Target, a bacterial methylated-DNA-[protein]-cysteine S-methyltransferase DNA binding domain-containing protein: MQGKVQQTEFYRKIVAVVCSIPPGRVASYGQVAALAGFPGYARHVSRVLRAVPDGDEVPWHRVLSAEGRVRIPHAAGAQVQRQLLLQEGVAVDGRRVDLKRFGWDPFAGK

Starting nanobody (VHH): DVQLQASGGGSVQAGGSLRLSCVASQNISYIAFLGWYRQVPGSQRERVALIVGASIKYAGSVEGRFTISRDNAKNSIYLQMNNLKPEDSAVYYCRAGSTRDYWGQGTQVTVSS

In silico complex, binder last:
């Protein structure tokens, strides 16, 4: 019983954090995991985002590797991810995004 | 769209306590970004407390005195305010950040010396 509840909560908490990333900003898989309450679970975040159904409007494209690399986190592929980021004004140089410039800091500002 | 209804404000003497409530029109279990802000007339709205997922941050002036919490079953966000000071007097607004920012209508807190 508890294992199924934890899996359901893990998915929900990851999706909630990802949906909070504003357009034009990006986060790493590790950052999403930590904010969701699961530090060290970056690979599990990748699996969740890869499995998001096309119709759910979860902005999986805003989540990148710690190096800022556009990987294939979703079945739609890296070219779709790159195009979605470009549409939001996120510069993509080859397959890389500058996380200093475009990284999400949810606690920034006052 | 998320509609937020704030309540729990009032008048209290310094050293007193109040608990603010904010009820959301939608299931907040899918919202990671929740906060309380306050505004004194003529000033900008300032952040008091913020939840982002499992992380919480407080303004330095309220840390140790205020506690933000959420109750997903009641679609509610709370601010427990202890040891209130006259400088805490303001209109308090709750916030939910999803695809857009949503704000409550505000609730007045007045702390008398």

The target site comprised helical residues Arg12, Ala16, Val17, Ser20, Leu35 and Ala36, and loop residues Ile21 to Pro23, Gly37, Trp104 and Pro106 to Lys110. Initially, the nanobody's CDR1 lay mainly against target Arg12, Ala16 and Val17. Its CDR2 and framework Arg47 surrounded target Phe107, while nanobody Ala54 formed a backbone hydrogen bond with target Leu35.

Both chains are numbered sequentially, and all mutations were in the nanobody. Every structure and effect on binding was computed rather than measured. Each variant was compared with the working design, the best obtained up to that point.

## Variant 1

S29F (CDR1) with L50G (CDR2) was predicted to be strongly deleterious. Nanobody Ser29 had hydrogen-bonded through its backbone to target Arg12, and Leu50 had rested against target Phe107. The variant could not be placed reliably, but glycine's lack of a side chain plausibly left that ring less covered.

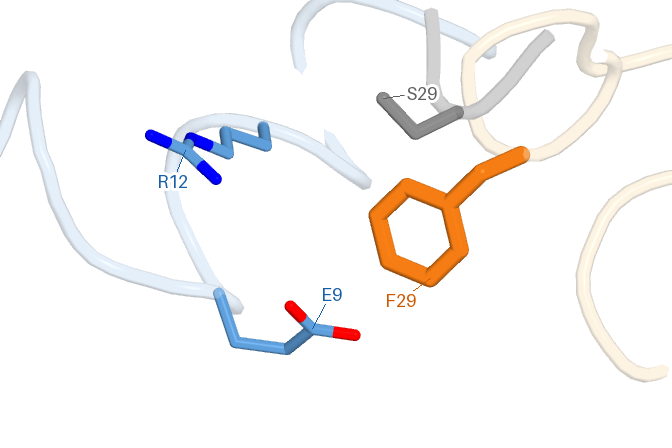
S29F near target Glu9 and Arg12, with the old side chain gray, the new one orange and target residues blue. These views use one predicted model apiece and draw its polar contacts as dashes; the description keeps to bonds found in a majority of the models.

## Variant 2

I31A (CDR1) and L50F were predicted to weaken binding greatly. Nanobody Ile31 had only grazed target Ala16, whereas Leu50 had contacted target Phe107. A rigid ring may have fitted poorly in leucine's place, although no dependable model emerged.

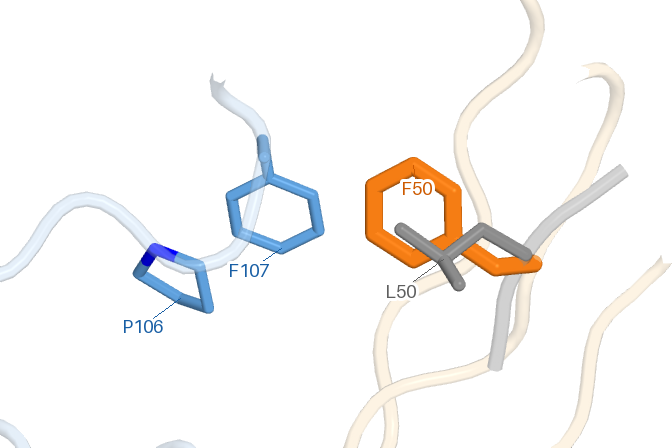
L50F beside target Pro106 and Phe107.

## Variant 3

Combining S29E with V52M (CDR2) was predicted to destabilize the complex severely. Nanobody Val52 had nestled among target Leu35, Pro106 and Phe107, where methionine may have been too long. The variant's placement was uncertain, so glutamate's effect near target Arg12 was unresolved.

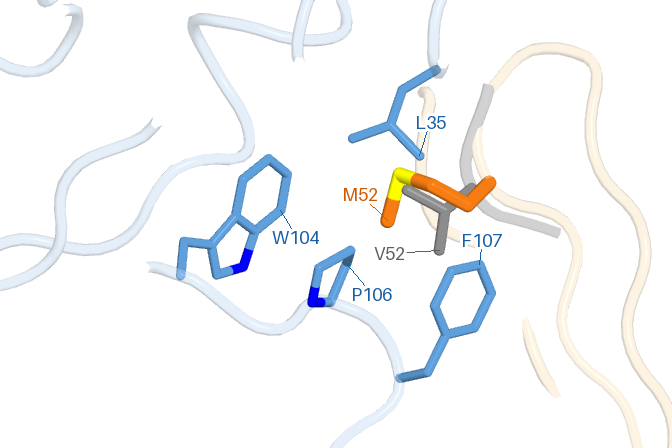
V52M among target Leu35, Trp104, Pro106 and Phe107.

## Variant 4

The CDR1 pair S29Y and F33W was predicted to be highly deleterious. Nanobody Tyr29 gave up the backbone bond to target Arg12, instead hydrogen-bonding to target Glu9 and touching Lys13. Nanobody Trp33 exchanged phenylalanine's contact with target Pro106 for Trp104 and a hydrogen bond to Ser20. The larger rings found new partners, but apparently at the expense of the original fit.

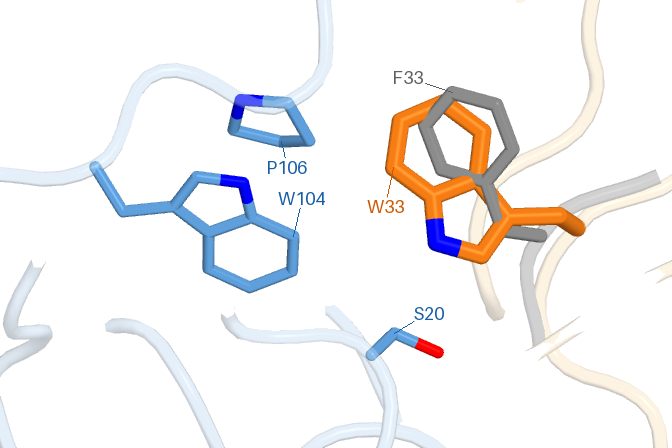
F33W with target Ser20, Trp104 and Pro106.

## Variant 5

V52N and K57H, both in CDR2, were predicted to weaken binding substantially. Both original side chains had contacted target Phe107, and the variant had no credible placement. Asparagine's polar amide probably suited this nonpolar patch poorly, and histidine lacked lysine's long aliphatic stem.

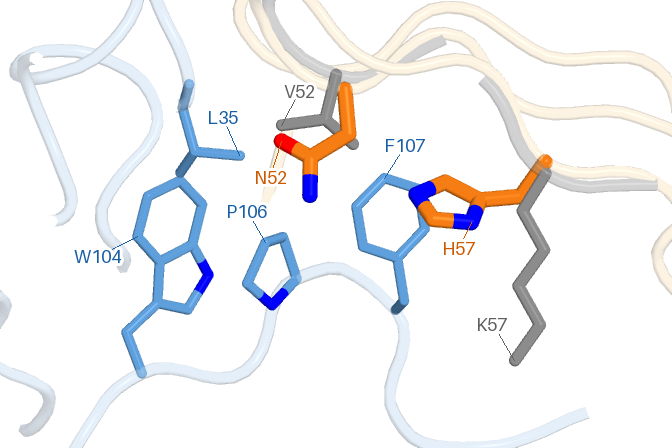
V52N and K57H, laid onto the earlier pose, with target Leu35, Trp104, Pro106 and Phe107.

## Variant 6

Y30G (CDR1) with S98E (CDR3) was predicted to be roughly neutral and was not retained. Nanobody Gly30 lost tyrosine's contact with target Arg12, and Phe33 left target Pro106. Where nanobody Ser98 had skimmed target Cys19, glutamate reached Ser20 and Pro22, while nanobody Thr99 gained target Pro23. Gains in CDR3 may have offset losses in CDR1.

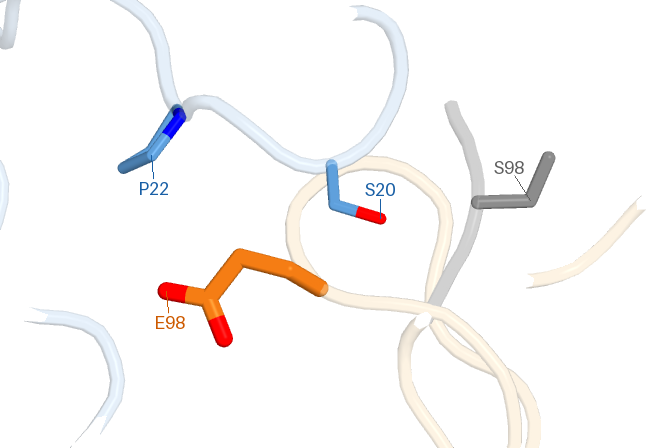
S98E near target Ser20 and Pro22, with the old binder laid onto the new pose.

## Variant 7

S29F with I31V was predicted to destabilize the complex markedly. Like tyrosine earlier, nanobody Phe29 lay against target Glu9 and Lys13 without the backbone bond to Arg12, suggesting that a ring here displaced the loop. Nanobody Val31 had no persistent target contact, and Phe33 lost target Pro106.

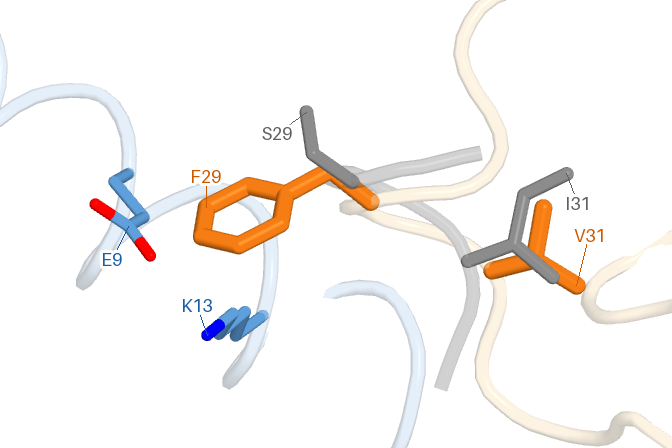
S29F and I31V with target Glu9 and Lys13, the old binder laid onto the new pose.

## Variant 8

I31F and A32G, both in CDR1, were predicted to be beneficial and entered the working design. Nanobody Phe31, like isoleucine, only brushed target Ala16. Alanine's contacts with target Ala16 and Val17 gave way to glycine's faint ones with Ala16 and Ser20, and nanobody Phe33 left target Pro106. However, nanobody Ser98 now rested on target Cys19, with which Thr99 formed a backbone hydrogen bond. Removing the methyl group may have let CDR3 settle closer.

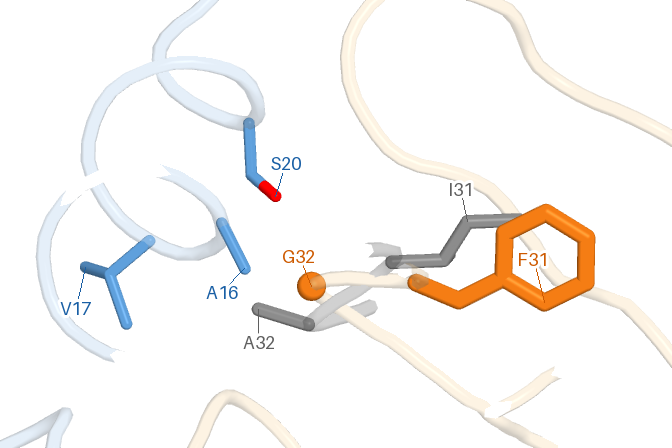
A32G and I31F facing target Ala16, Val17 and Ser20.

## Variant 9

Y30Q together with K57I was predicted to weaken binding sharply. The mutations replaced the nanobody ring lying on target Arg12 and the flexible chain lying on target Phe107. Glutamine and the branched isoleucine may have matched neither surface, but the model was too uncertain to tell.

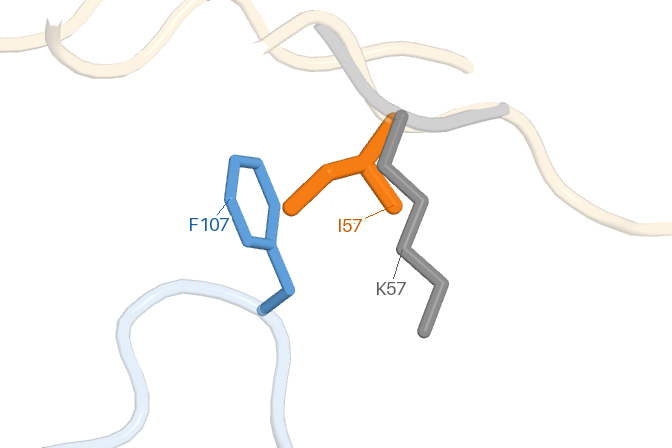
K57I, laid onto the earlier pose, beside target Phe107.

## Variant 10

Y30W and L50F were predicted to be strongly deleterious. Nanobody Trp30 kept target Arg12 and added Tyr11 and Val15, Phe50 still touched target Phe107, and Thr99 gained side-chain contact with target Cys19. Yet nanobody Ser29 lost its bond to target Arg12, and Arg47 and Val52 no longer leaned on target Phe107. The added bulk seemed to dislodge neighbouring contacts.

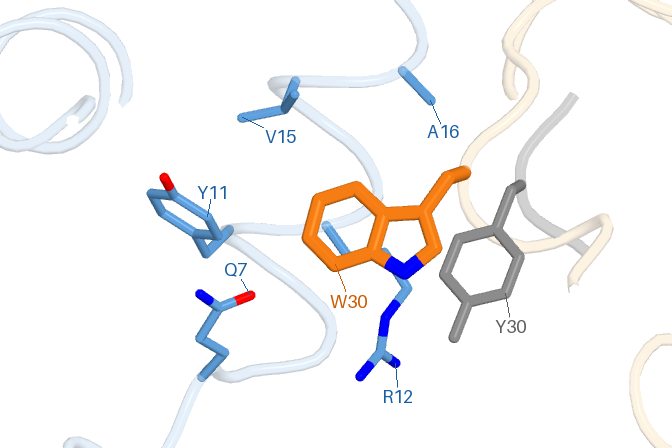
Y30W with target Gln7, Tyr11, Arg12, Val15 and Ala16.

## Variant 11

F33V (CDR1) with S55A (CDR2) was predicted to strengthen binding, and both were carried forward. Nanobody Phe33 had by then lain against target Ser20, which valine scarcely reached, and Ser98 lost target Cys19. Nanobody Ala55 kept serine's contact with target Phe107. A methyl group may have suited that ring better than a hydroxyl, though the contacts alone did not explain the gain.

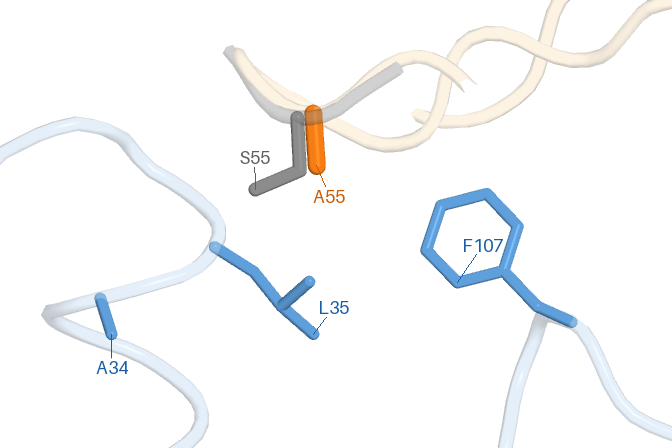
S55A near target Ala34, Leu35 and Phe107.

## Variant 12

V52L and K57M were predicted to destabilize the complex greatly. Nanobody Val52 had been enclosed by target Leu35, Trp104, Pro106 and Phe107, with Lys57 also on Phe107. Both replacements were hydrophobic, yet no reliable arrangement was found, suggesting that valine's shape or lysine's charge mattered too.

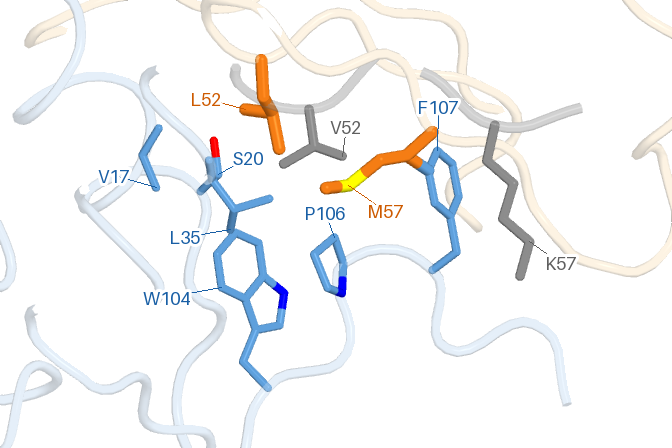
V52L and K57M with target Leu35, Trp104, Pro106 and Phe107.

## Variant 13

Y30N with G32V was predicted to be highly deleterious. Nanobody Val32 pressed on target Ala16, Val17 and Ser20, which glycine had only skimmed. Nanobody Asn30 lost target Arg12 and merely grazed Ala16, Ser29 no longer rested against target Arg12, and Val52 lost target Trp104. Valine may have propped CDR1 away from the helix, compounding the loss of tyrosine.

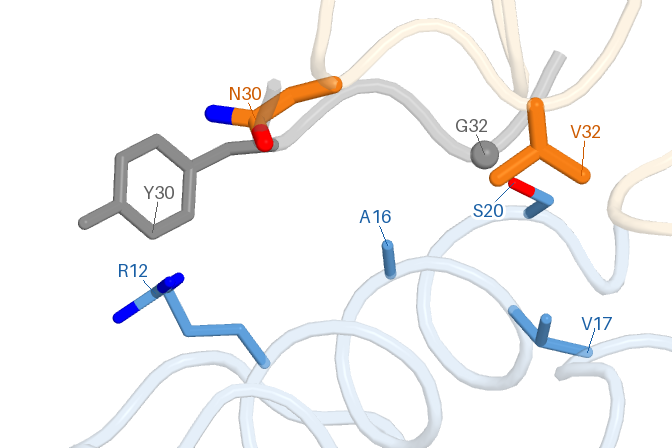
G32V and Y30N with target Arg12, Ala16, Val17 and Ser20.

## Variant 14

S29A with D101P (CDR3) was predicted to stabilize the complex, and this became the working design. Nanobody Ala29 preserved serine's backbone bond and close contact with target Arg12. Neither aspartate nor proline at nanobody position 101 steadily touched the target. Nanobody Ser98 nevertheless gained contact with target Ser20 and a hydrogen bond to its backbone, while Thr99 traded its bond to target Cys19 for contact with Pro23. Proline's rigidity may have repositioned CDR3.

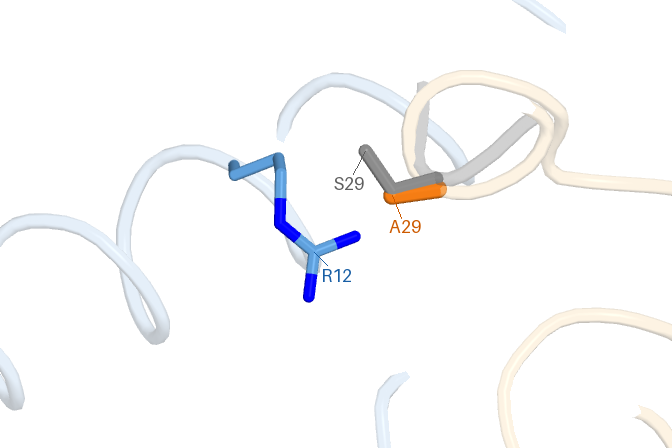
S29A beside target Arg12.

## Variant 15

Y30T and G32R were predicted to weaken binding severely. Threonine replaced the ring on target Arg12, and arginine put a long, charged chain where glycine had faced target Ala16 and Ser20. Crowding was plausible, but no trustworthy model was obtained.

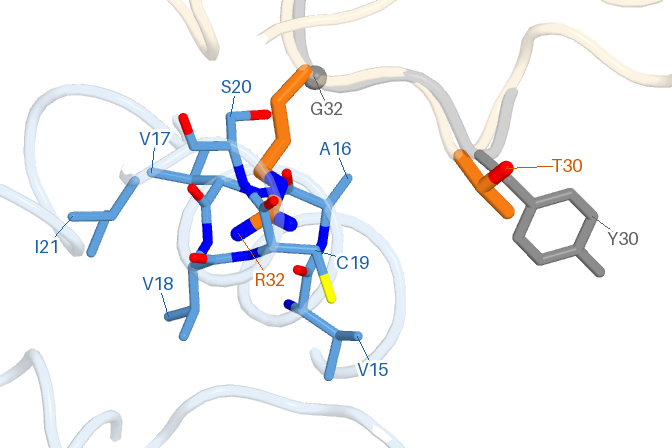
G32R and Y30T, laid onto the earlier pose, with target Val15 to Ile21.

## Variant 16

F31Y with L50D was predicted to be strongly deleterious. Nanobody Tyr31, like phenylalanine, hardly touched target Ala16. Nanobody Asp50 still met target Phe107, but Arg47 no longer lay against that ring, and Ala29 lost its bond to target Arg12. A carboxylate was probably costly to bury against an aromatic face.

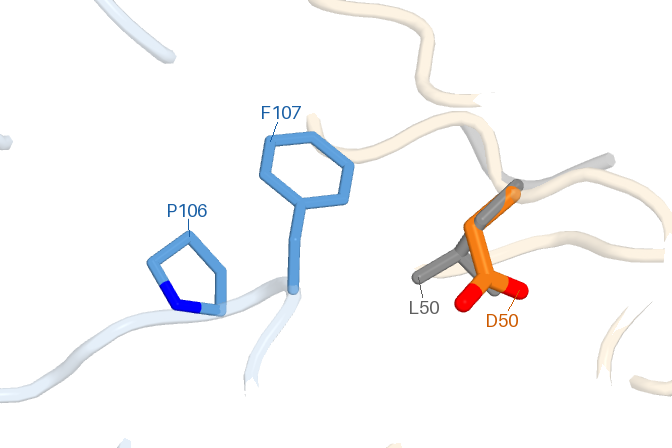
L50D beside target Pro106 and Phe107.

## Final design and interface requirements

Variant 14 was the best overall: DVQLQASGGGSVQAGGSLRLSCVASQNIAYFGVLGWYRQVPGSQRERVALIVGAAIKYAGSVEGRFTISRDNAKNSIYLQMNNLKPEDSAVYYCRAGSTRPYWGQGTQVTVSS

It carried S29A, I31F, A32G, F33V, S55A and D101P, and was predicted to bind far more strongly than the starting nanobody, with a confidently modelled interface.

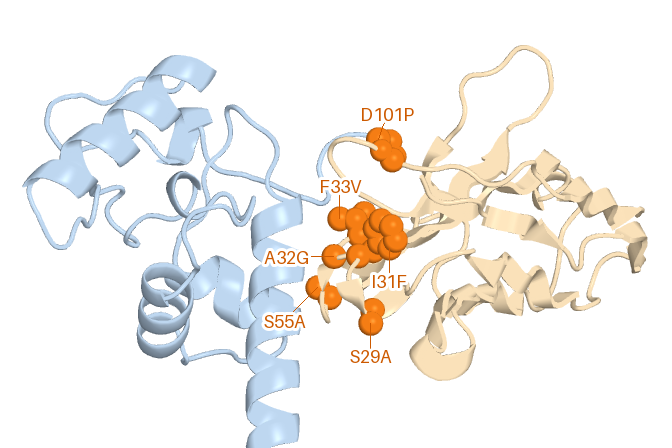
The final complex, with the target pale blue, the nanobody pale orange and side chains differing from the start as orange spheres.

Because mutations came in pairs, individual preferences remained inferences. The predictions favored enclosing target Phe107 with nanobody Arg47, Leu50, Val52, Ala55 and Lys57, mainly through aliphatic surfaces. Backbone interactions supported this patch: nanobody Arg47 hydrogen-bonded to the main chain of target Phe107 to Lys110, and Ala54 to that of target Leu35. Every variant altering nanobody position 50, 52 or 57 fared much worse, even with hydrophobic replacements.

Along the target helix, the predictions favored a small residue at nanobody position 29, keeping its backbone bond to target Arg12, with Tyr30 against that arginine and Gly32 facing target Ala16. They also favored Phe31 and Val33, despite little direct contact, and Pro101 in a CDR3 whose Ser98 and Thr99 met target Ser20, Pro22 and Pro23. They disfavored rings at nanobody position 29, bulk at 32, and extra contacts gained at the expense of those with target Arg12 and Phe107.